The target was the peptide methionine sulfoxide reductase MsrB from Gammaproteobacteria: MKKINENLTPEELFVLKDKGTERPFTGKFDSFFEDGIYKCKNCDAELFRSDSKYDAGCGWPSFFEAANEKAIKYKEDNSIFGRPRTEILCASCDGHLGHVFEDGPKEKTGLRYCVNSISIDFDKEKNN

The starting binder was a 125-residue nanobody: QVQLVETGGGLVQAGGSLRLSCAASGRDSSLYGMAWFRQAPGTEREFVALILYNGYTHYADSVKGRFVISRDNDKNMAYLQMNSLKSEDTAIYYCGALLPDIMPSISDSGDYDYWGQGTQVTVSS

Backbone model:
Amino acid sequence: MKKINENLTPEELFVLKDKGTERPFTGKFDSFFEDGIYKCKNCDAELFRSDSKYDAGCGWPSFFEAANEKAIKYKEDNSIFGRPRTEILCASCDGHLGHVFEDGPKEKTGLRYCVNSISIDFDKEKNN
Amino acid sequence: QVQLVETGGGLVQAGGSLRLSCAASGRDSSLYGMAWFRQAPGTEREFVALILYNGYTHYADSVKGRFVISRDNDKNMAYLQMNSLKSEDTAIYYCGALLPDIMPSISDSGDYDYWGQGTQVTVSS
């Protein structure tokens, strides 16, 4: 993980640095649906747009696509034997965000980016 | 360590109903979710329904409107009410359980932490 923000809390570091998972249904952005941009809590890189956020009913903020092609880094996660997953990281700072699954909305991308709420922050929409 | 035991399977005529039960026992009372999967001969285990500890439900498209999953947290029980049964619902039905603190795929049987032994449901025409 690159250039750790010195203002991060231990709980934020547990997720962003140590690859922890926040408890389901506890995050600020789980039931949050306002227009704007979600950014990395560590480095402020833009990660997801509000128009890709949807209610997956799983207890973590969920998105069907990244903000752009360069926002997210993908890494094979074999940390649990017999349960391969794809980790998603902030491409700018390598902060851990969560995992991506193929059980998302079929009419969109078919993907579900399952994101720890504590790993992101929100900027209200900058519409003209 | 959680043990899951399914009951309520059997033979039923098409258009009929059955109710499956899954009893969870063991020291881990903090299940994120309980689910039903099914497996017909020659196929992979197929997601049917999931209920989360806060009451959220998820259903496979093939059973929406016909099956209802429910949960009794005091008894550590999950139930599957199966209505308007069809011959294609014939399968062994398995109860699965999810622990908290790992983001899962909802419909991938490989993400489930515990399994019961299964109960046979046979729908005759």
């Amino acid at each position: 993980m690159k250039k750790i923000n010195e203002n991060l809390t231990p709980e934020e570091l547990f997720v962003l640095k140590d690859k922890g998972t926040e408890r389901p249904f506890t995050g600020k952005f789980d039931s949050f649906f306002e227009d704007g941009i979600y950014k990395c809590k560590n480095c402020d890189a833009e990660l997801f747009r509000s128009d890709s956020k949807y209610d997956a009913g799983c207890g973590w903020p969920s998105f069907f696509e990244a903000a752009n092609e360069k926002a997210i880094k993908y890494k094979e996660d074999n940390s649990i034997f017999g349960r391969p997953r794809t980790e998603i990281l902030c491409a700018s700072c390598d902060g851990h965000l969560g995992h991506v699954f193929e059980d998302g909305p079929k009419e969109k991308t078919g993907l579900r980016y399952c994101v720890n709420s504590i790993s992101i922050d929100f900027d209200k929409e900058k519409n003209n | 360590q959680v043990q899951l035991v399914e009951t309520g399977g059997g033979l039923v005529q098409a258009g009929g109903s059955l109710r499956l039960s899954c009893a969870a026992s063991g020291r881990d009372s903090s299940l994120y979710g309980m689910a039903w999967f099914r497996q017909a001969p020659g196929t992979e285990r197929e997601f049917v329904a999931l209920i989360l500890y806060n009451g959220y439900t998820h259903y496979a498209d093939s059973v929406k409107g016909r099956f209802v999953i429910s949960r009794d947290n005091d008894k550590n029980m999950a139930y599957l009410q199966m209505n308007s049964l069809k011959s294609e619902d014939t399968a062994i039905y398995y109860c699965g359980a999810l622990l908290p603190d790992i983001m899962p795929s909802i419909s991938d049987s490989g993400d489930y932490d515990y399994w019961g032994q299964g109960t046979q449901v046979t729908v005759s025409s």

Residues are numbered sequentially along each chain, not by an antibody scheme. Every verdict on binding was computed from the interface of a predicted structure, and nothing was measured.

The site combined target strands carrying Arg85, Phe101, Arg112 and Cys114 with several loops. From the binder's CDR3, Met103 lay among target Thr21, Trp60, Gly98, Phe101, Cys114, Val115 and Asn116, while binder Asp111 and Asp113 formed salt bridges with target Arg83. Tyr32 in CDR1 rested against target Pro24 and Trp60, and CDR2 covered target Phe25, Gly57 and Cys58. Each design was made from the best one so far, called the baseline, and compared with it.

The first mutation, L52F in CDR2, gave a better predicted binder and became the baseline. Leucine had touched target Phe25 and Cys58, whereas phenylalanine lay against Gly57 and Cys58. A flat ring may suit the exposed backbone of a glycine, though other contacts shifted too. Among them, binder Tyr56 reached target Asp55, binder Tyr53 left target Phe25, and the hydrogen bond from binder His58 moved from the backbone of target Gly57 to that of Ala56.

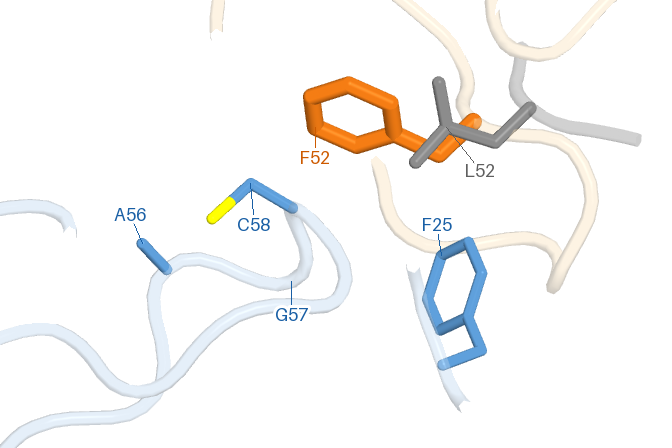
L52F is shown with the old side chain in gray, the new one in orange, and target Phe25, Ala56, Gly57 and Cys58 in blue. Throughout, dashed lines are the polar contacts of just the one model drawn; the text follows the consensus of the predictions, so the two can differ.

With I102V+I106V in CDR3, predicted affinity decreased. Binder Val102 kept target Ile80 but lost Arg83 and Arg85, and binder Val106 held on to target Asp103 but no longer reached Arg112. Removing a carbon from each side chain probably loosened the packing, although the cost could not be assigned to either mutation alone.

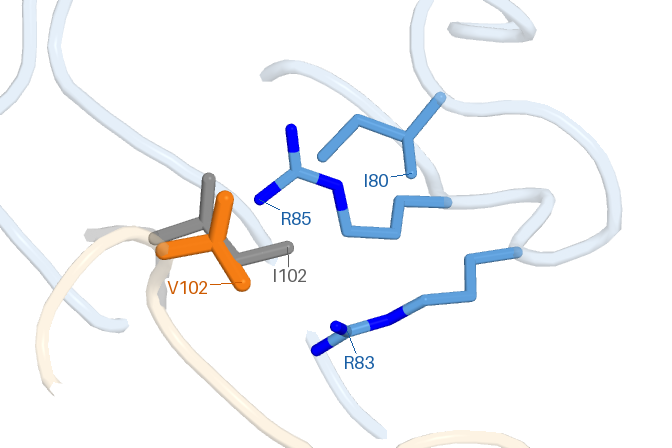
I102V is shown with target Ile80, Arg83 and Arg85.

N54D in CDR2 made a poorer predicted binder. Both asparagine and aspartate rested on target Phe25, so the contacts did not explain the difference. One possibility is that a carboxylate, which is costly to strip of water, sat less comfortably against that ring than a neutral amide.

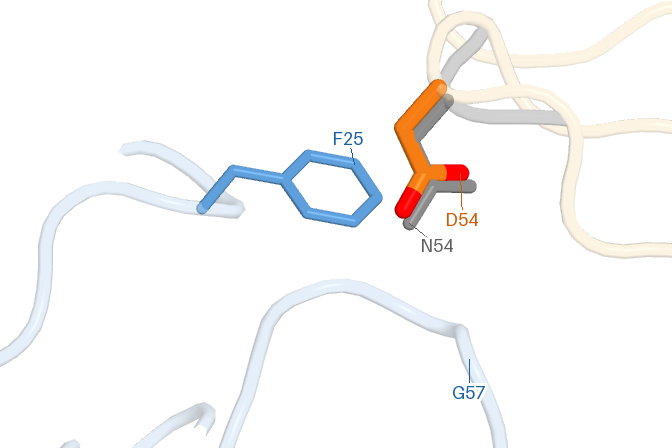
N54D appears beside target Phe25 and Gly57.

Predicted affinity decreased sharply with S105Y in CDR3. Serine had touched target Phe101, and tyrosine extended to Glu102 and Asp103 as well, while binder Ile102 lost target Arg85. The bulky ring may have crowded the loop out of its preferred position, despite touching more of the target.

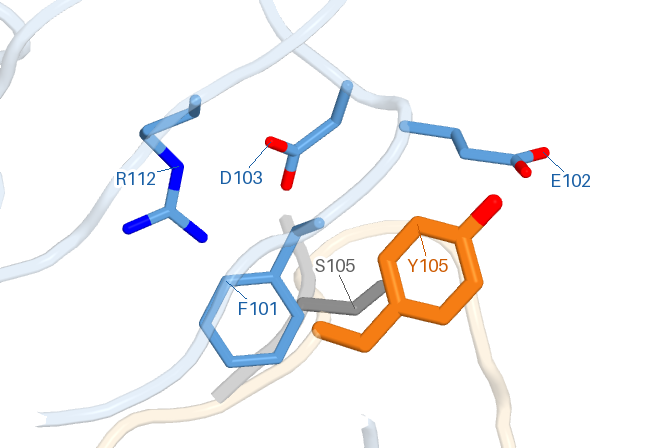
S105Y is drawn with target Phe101, Glu102, Asp103 and Arg112.

The design carrying Y32F in CDR1 was a poorer predicted binder. The ring still met target Pro24, Phe25, Cys58 and Trp60, but the hydrogen bond to the Cys58 backbone disappeared. Since only the hydroxyl had been removed, that bond was the likely source of tyrosine's advantage.

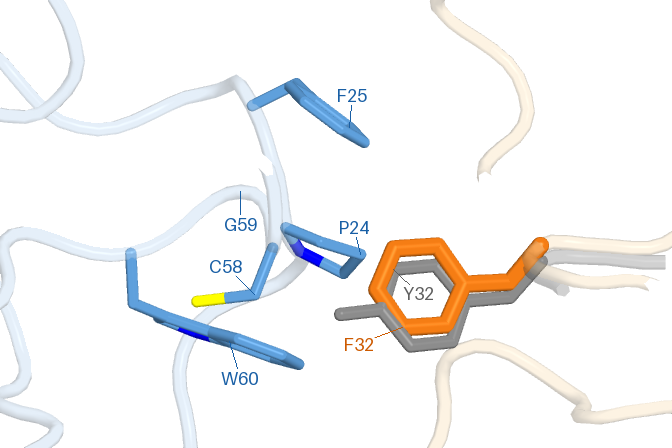
Y32F is shown among target Pro24, Phe25, Cys58 and Trp60.

I106F in CDR3 increased predicted affinity and joined L52F in the baseline. Phenylalanine preserved the contacts with target Asp103 and Arg112, including the hydrogen bond from its own backbone to Asp103, and also reached Cys58. The larger nonpolar side chain seemed to fill this space better, even though target Arg83 lost its contact with binder Ile102 and its hydrogen bond to the backbone of binder Asp111.

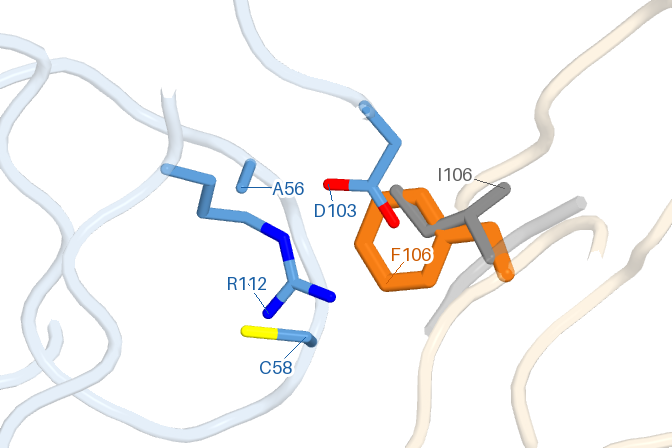
I106F appears with target Ala56, Cys58, Asp103 and Arg112.

M103S+G110A, both in CDR3, produced a much poorer predicted binder. Serine retained target Trp60 and Phe101 and the backbone hydrogen bond to Arg85, but gave up methionine's contacts with Thr21, Gly98, Cys114, Val115 and Asn116. Binder Ala110 made the same backbone bond to target Arg83 as glycine had. An emptied pocket around binder position 103 was the likelier cause, though neither mutation was tried alone.

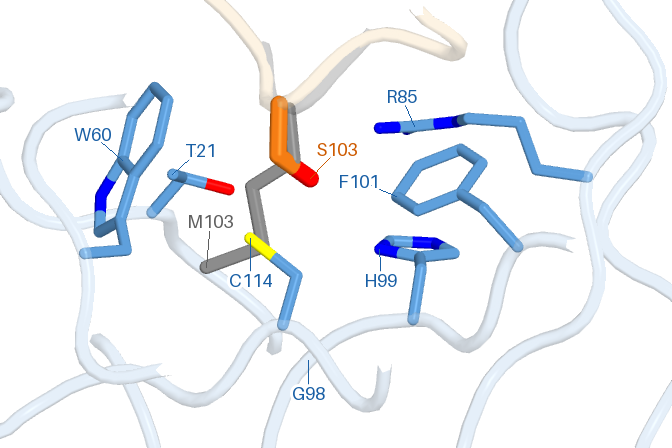
M103S is drawn among target Thr21, Trp60, Arg85, Gly98, Phe101 and Cys114.

Combining CDR2 and CDR3 mutations in H58N+D111N greatly decreased predicted affinity. Binder Asn58 only grazed target Ala56, where histidine had hydrogen-bonded to the backbone. Binder position 111 stayed at the fringe of target Arg83, but its neighbor Tyr112 lost a backbone hydrogen bond to that arginine. Either missing bond, or the loss of negative charge near the arginine, could have contributed.

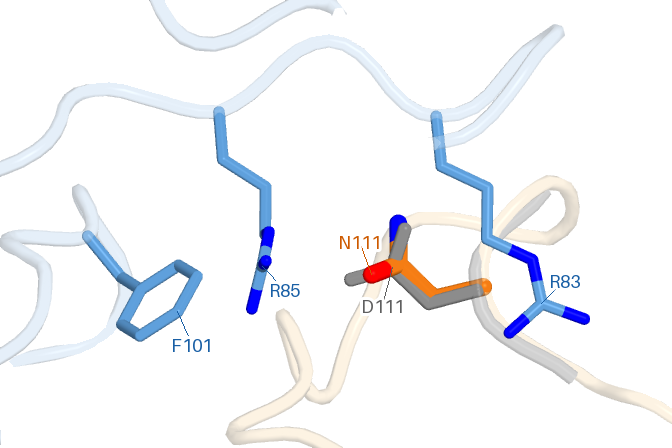
D111N is shown with target Arg83, Arg85 and Phe101.

Y112W in CDR3 was a far poorer predicted binder. The backbone hydrogen bond from this position to target Arg83 gave way to a glancing contact. Binder Ile102 also switched from target Arg85 to Arg83, and binder Pro104 gained target Trp60. These scattered changes suggested that accommodating the larger indole disturbed the loop.

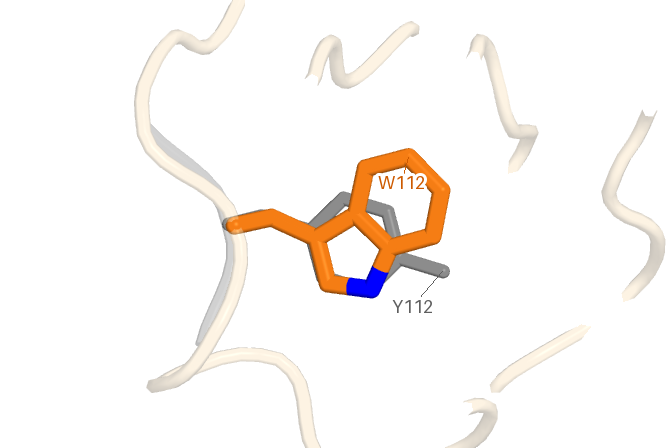
Y112W is shown with no target residue near enough to draw.

With F106E+D113E in CDR3, predicted affinity fell steeply. Binder Phe106 had lain against target Cys58, Asp103 and Arg112, and binder Asp113 had paired with target Arg83. The new design could not be placed reliably on the target, so its contacts were unknown. Replacing a ring with an acid near target Asp103 was plausibly unfavorable, but the two effects could not be separated.

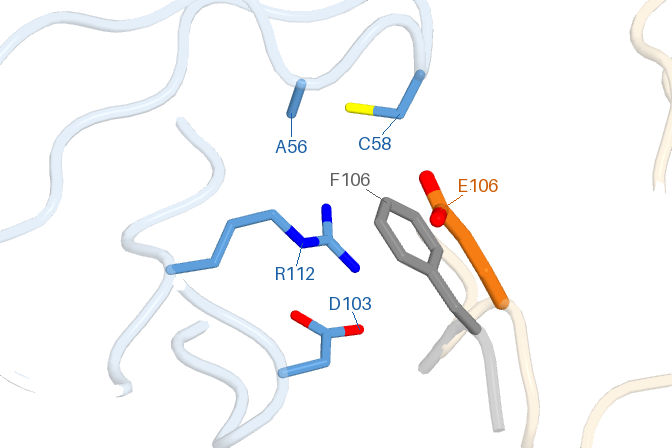
F106E is drawn with target Ala56, Cys58, Asp103 and Arg112.

Y32K in CDR1 caused a large decrease in predicted affinity. Lysine kept only target Pro24, losing Phe25, Trp60 and both the packing and the hydrogen bond at Cys58. Farther away, binder Ile102 lost target Arg85 and binder Tyr112 lost its bond to target Arg83. A flexible, charged chain was apparently a poor substitute for a ring on this largely nonpolar patch.

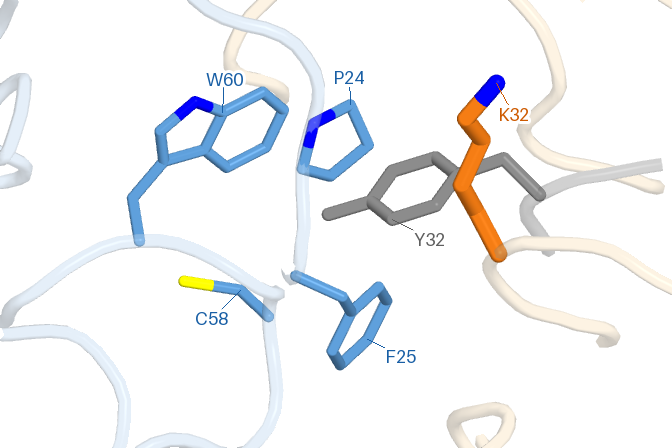
Y32K appears with target Pro24, Phe25, Cys58 and Trp60.

I102N in CDR3 left predicted affinity about the same and was not kept. Asparagine still touched target Ile80 but no longer Arg85, suggesting that the latter contact was dispensable. This hinted that I106V had been the costly half of the earlier valine pair, without proving it.

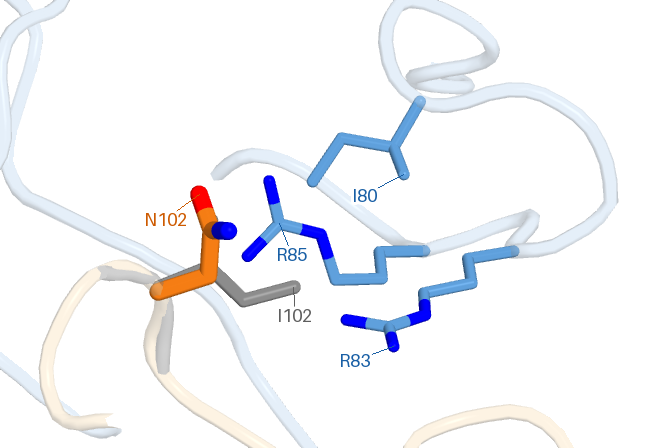
I102N is shown beside target Ile80, Arg83 and Arg85.

The CDR3 mutation D113N made neither a better nor a poorer predicted binder, and the baseline stood. The salt bridge to target Arg83 vanished, along with the bonds to that arginine from the backbones of binder Gly110 and Tyr112. Binder Asp108 formed a salt bridge with it instead, which may have compensated, and binder Pro104 picked up target Trp60.

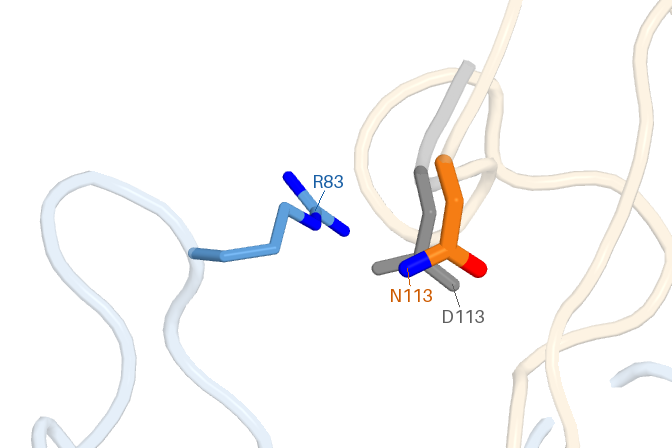
D113N is drawn with target Arg83.

Predicted affinity was essentially unchanged by I102R, which was not carried forward. Arginine kept the contact with target Ile80 but brought a positive charge close to Arg85. Binder Asp108 again replaced Asp113 as the partner of target Arg83, and the same backbone bonds were lost. Tolerance of both an amide and a cation suggested that binder position 102 did not need to be hydrophobic.

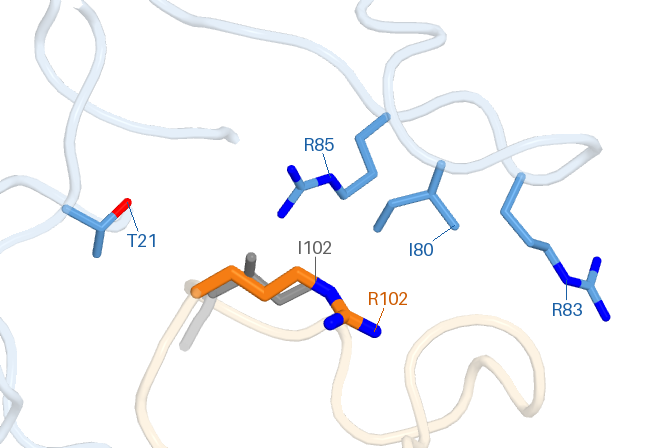
I102R appears among target Thr21, Ile80, Arg83 and Arg85.

D101E in CDR3 yielded a comparable predicted binder, so aspartate stayed. Either acid only brushed target Thr21, and the extra methylene presumably had little to gain or disrupt at this edge of the interface.

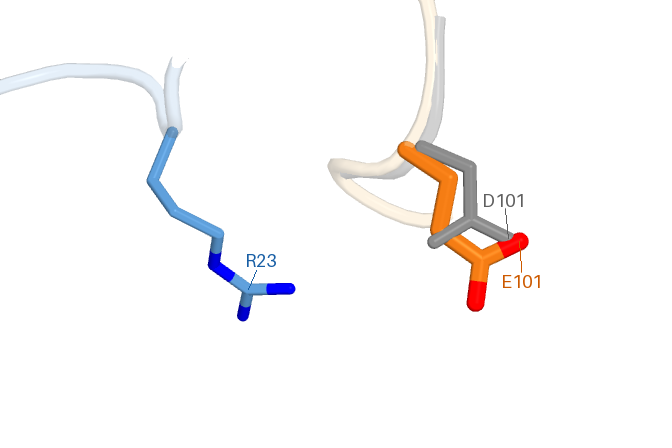
D101E is shown with target Arg23.

S105G+G110R in CDR3 made a better predicted binder, and both mutations entered the baseline. Where serine had rested on target Phe101, glycine only skimmed Phe101, Asp103 and Arg112. Binder Arg110 lay against target Pro84, in place of the former backbone hydrogen bond to Arg83. Glycine may have eased a tight fit, or arginine's long chain may have added useful packing, but the gain could be credited only to the pair.

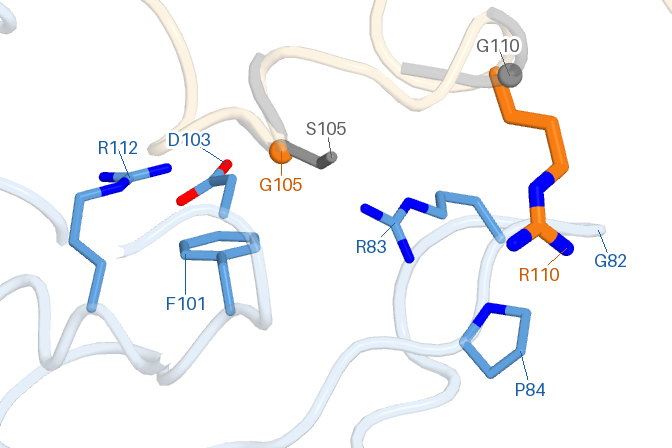
S105G+G110R is drawn with target Arg83, Pro84, Phe101, Asp103 and Arg112.

F106Y in CDR3 strongly decreased predicted affinity. Tyrosine retained phenylalanine's contacts with target Cys58, Asp103 and Arg112 and added hydrogen bonds to Arg112 and the Ala56 backbone, so the contacts did not account for the result. Perhaps taking the hydroxyl out of water and fitting it here cost more than those bonds repaid.

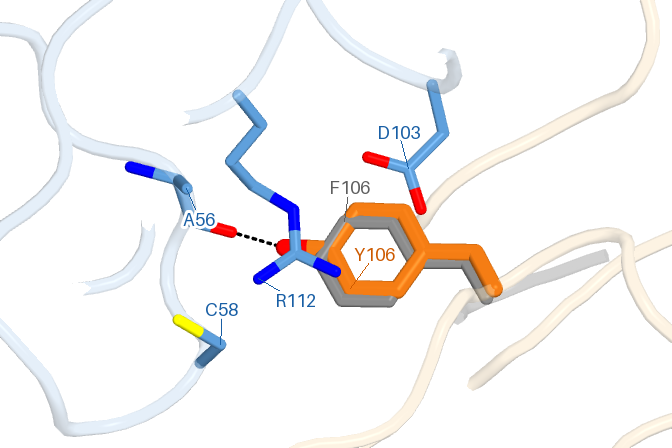
F106Y is shown among target Ala56, Cys58, Asp103 and Arg112.

Y32I in CDR1 gave a poorer predicted binder. Isoleucine maintained contact with target Pro24, Phe25 and Trp60 but neither touched Cys58 nor bonded to its backbone. Binder Phe106 gained target Ala56, apparently without making up the loss. As with Y32F, nonpolar packing seemed to do only part of tyrosine's job.

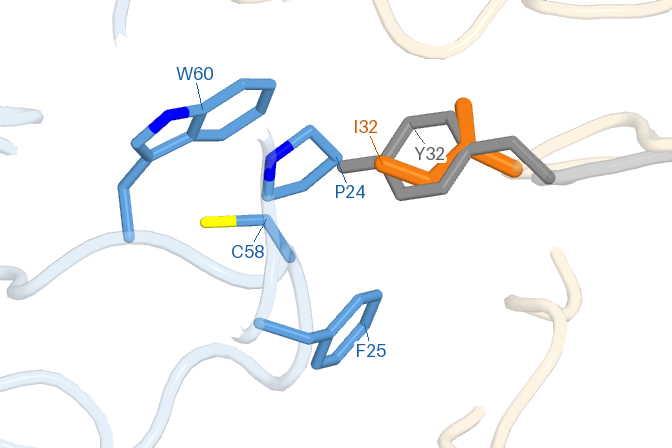
Y32I appears beside target Pro24, Phe25, Cys58 and Trp60.

The best design overall carried L52F+S105G+I106F+G110R and was a far better predicted binder than the start, with a confidently modelled interface: QVQLVETGGGLVQAGGSLRLSCAASGRDSSLYGMAWFRQAPGTEREFVALIFYNGYTHYADSVKGRFVISRDNDKNMAYLQMNSLKSEDTAIYYCGALLPDIMPGFSDSRDYDYWGQGTQVTVSS

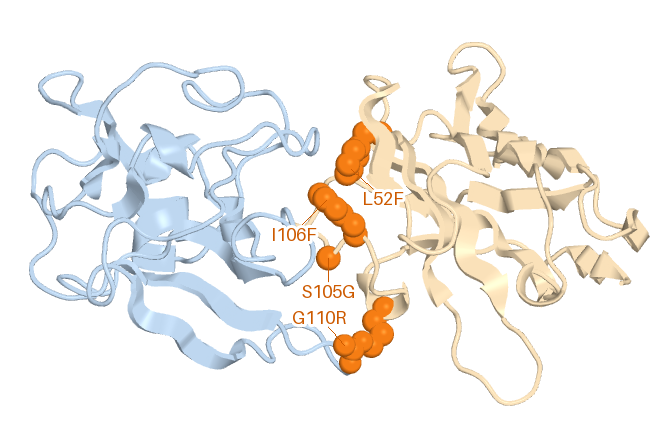
The whole complex is shown with the target in pale blue, the binder in pale orange, and side chains that differ from the start as orange spheres.

Against MsrB, the predictions favored a binder built around Tyr32, Met103 and Phe106. Position 32 did best with both a ring for target Pro24, Phe25 and Trp60 and a hydroxyl for the Cys58 backbone, whereas binder position 106 did best with a ring lacking that hydroxyl. Binder Met103 supplied a long nonpolar chain for the pocket lined by target Trp60, Phe101 and Cys114, although it was only changed as part of a pair. In CDR2, the predictions favored aromatic Phe52, neutral Asn54 and, less certainly, hydrogen-bonding His58. In CDR3, they favored Gly105 together with Arg110, while positions 101, 102 and 113 tolerated the single mutations tried. The binder changes they argued against were a bulky ring at 105, tryptophan at 112, tyrosine at 106, charge at 32 or 54 and, on the evidence of paired mutations, shorter side chains at 103 and 106 or an acid at 106.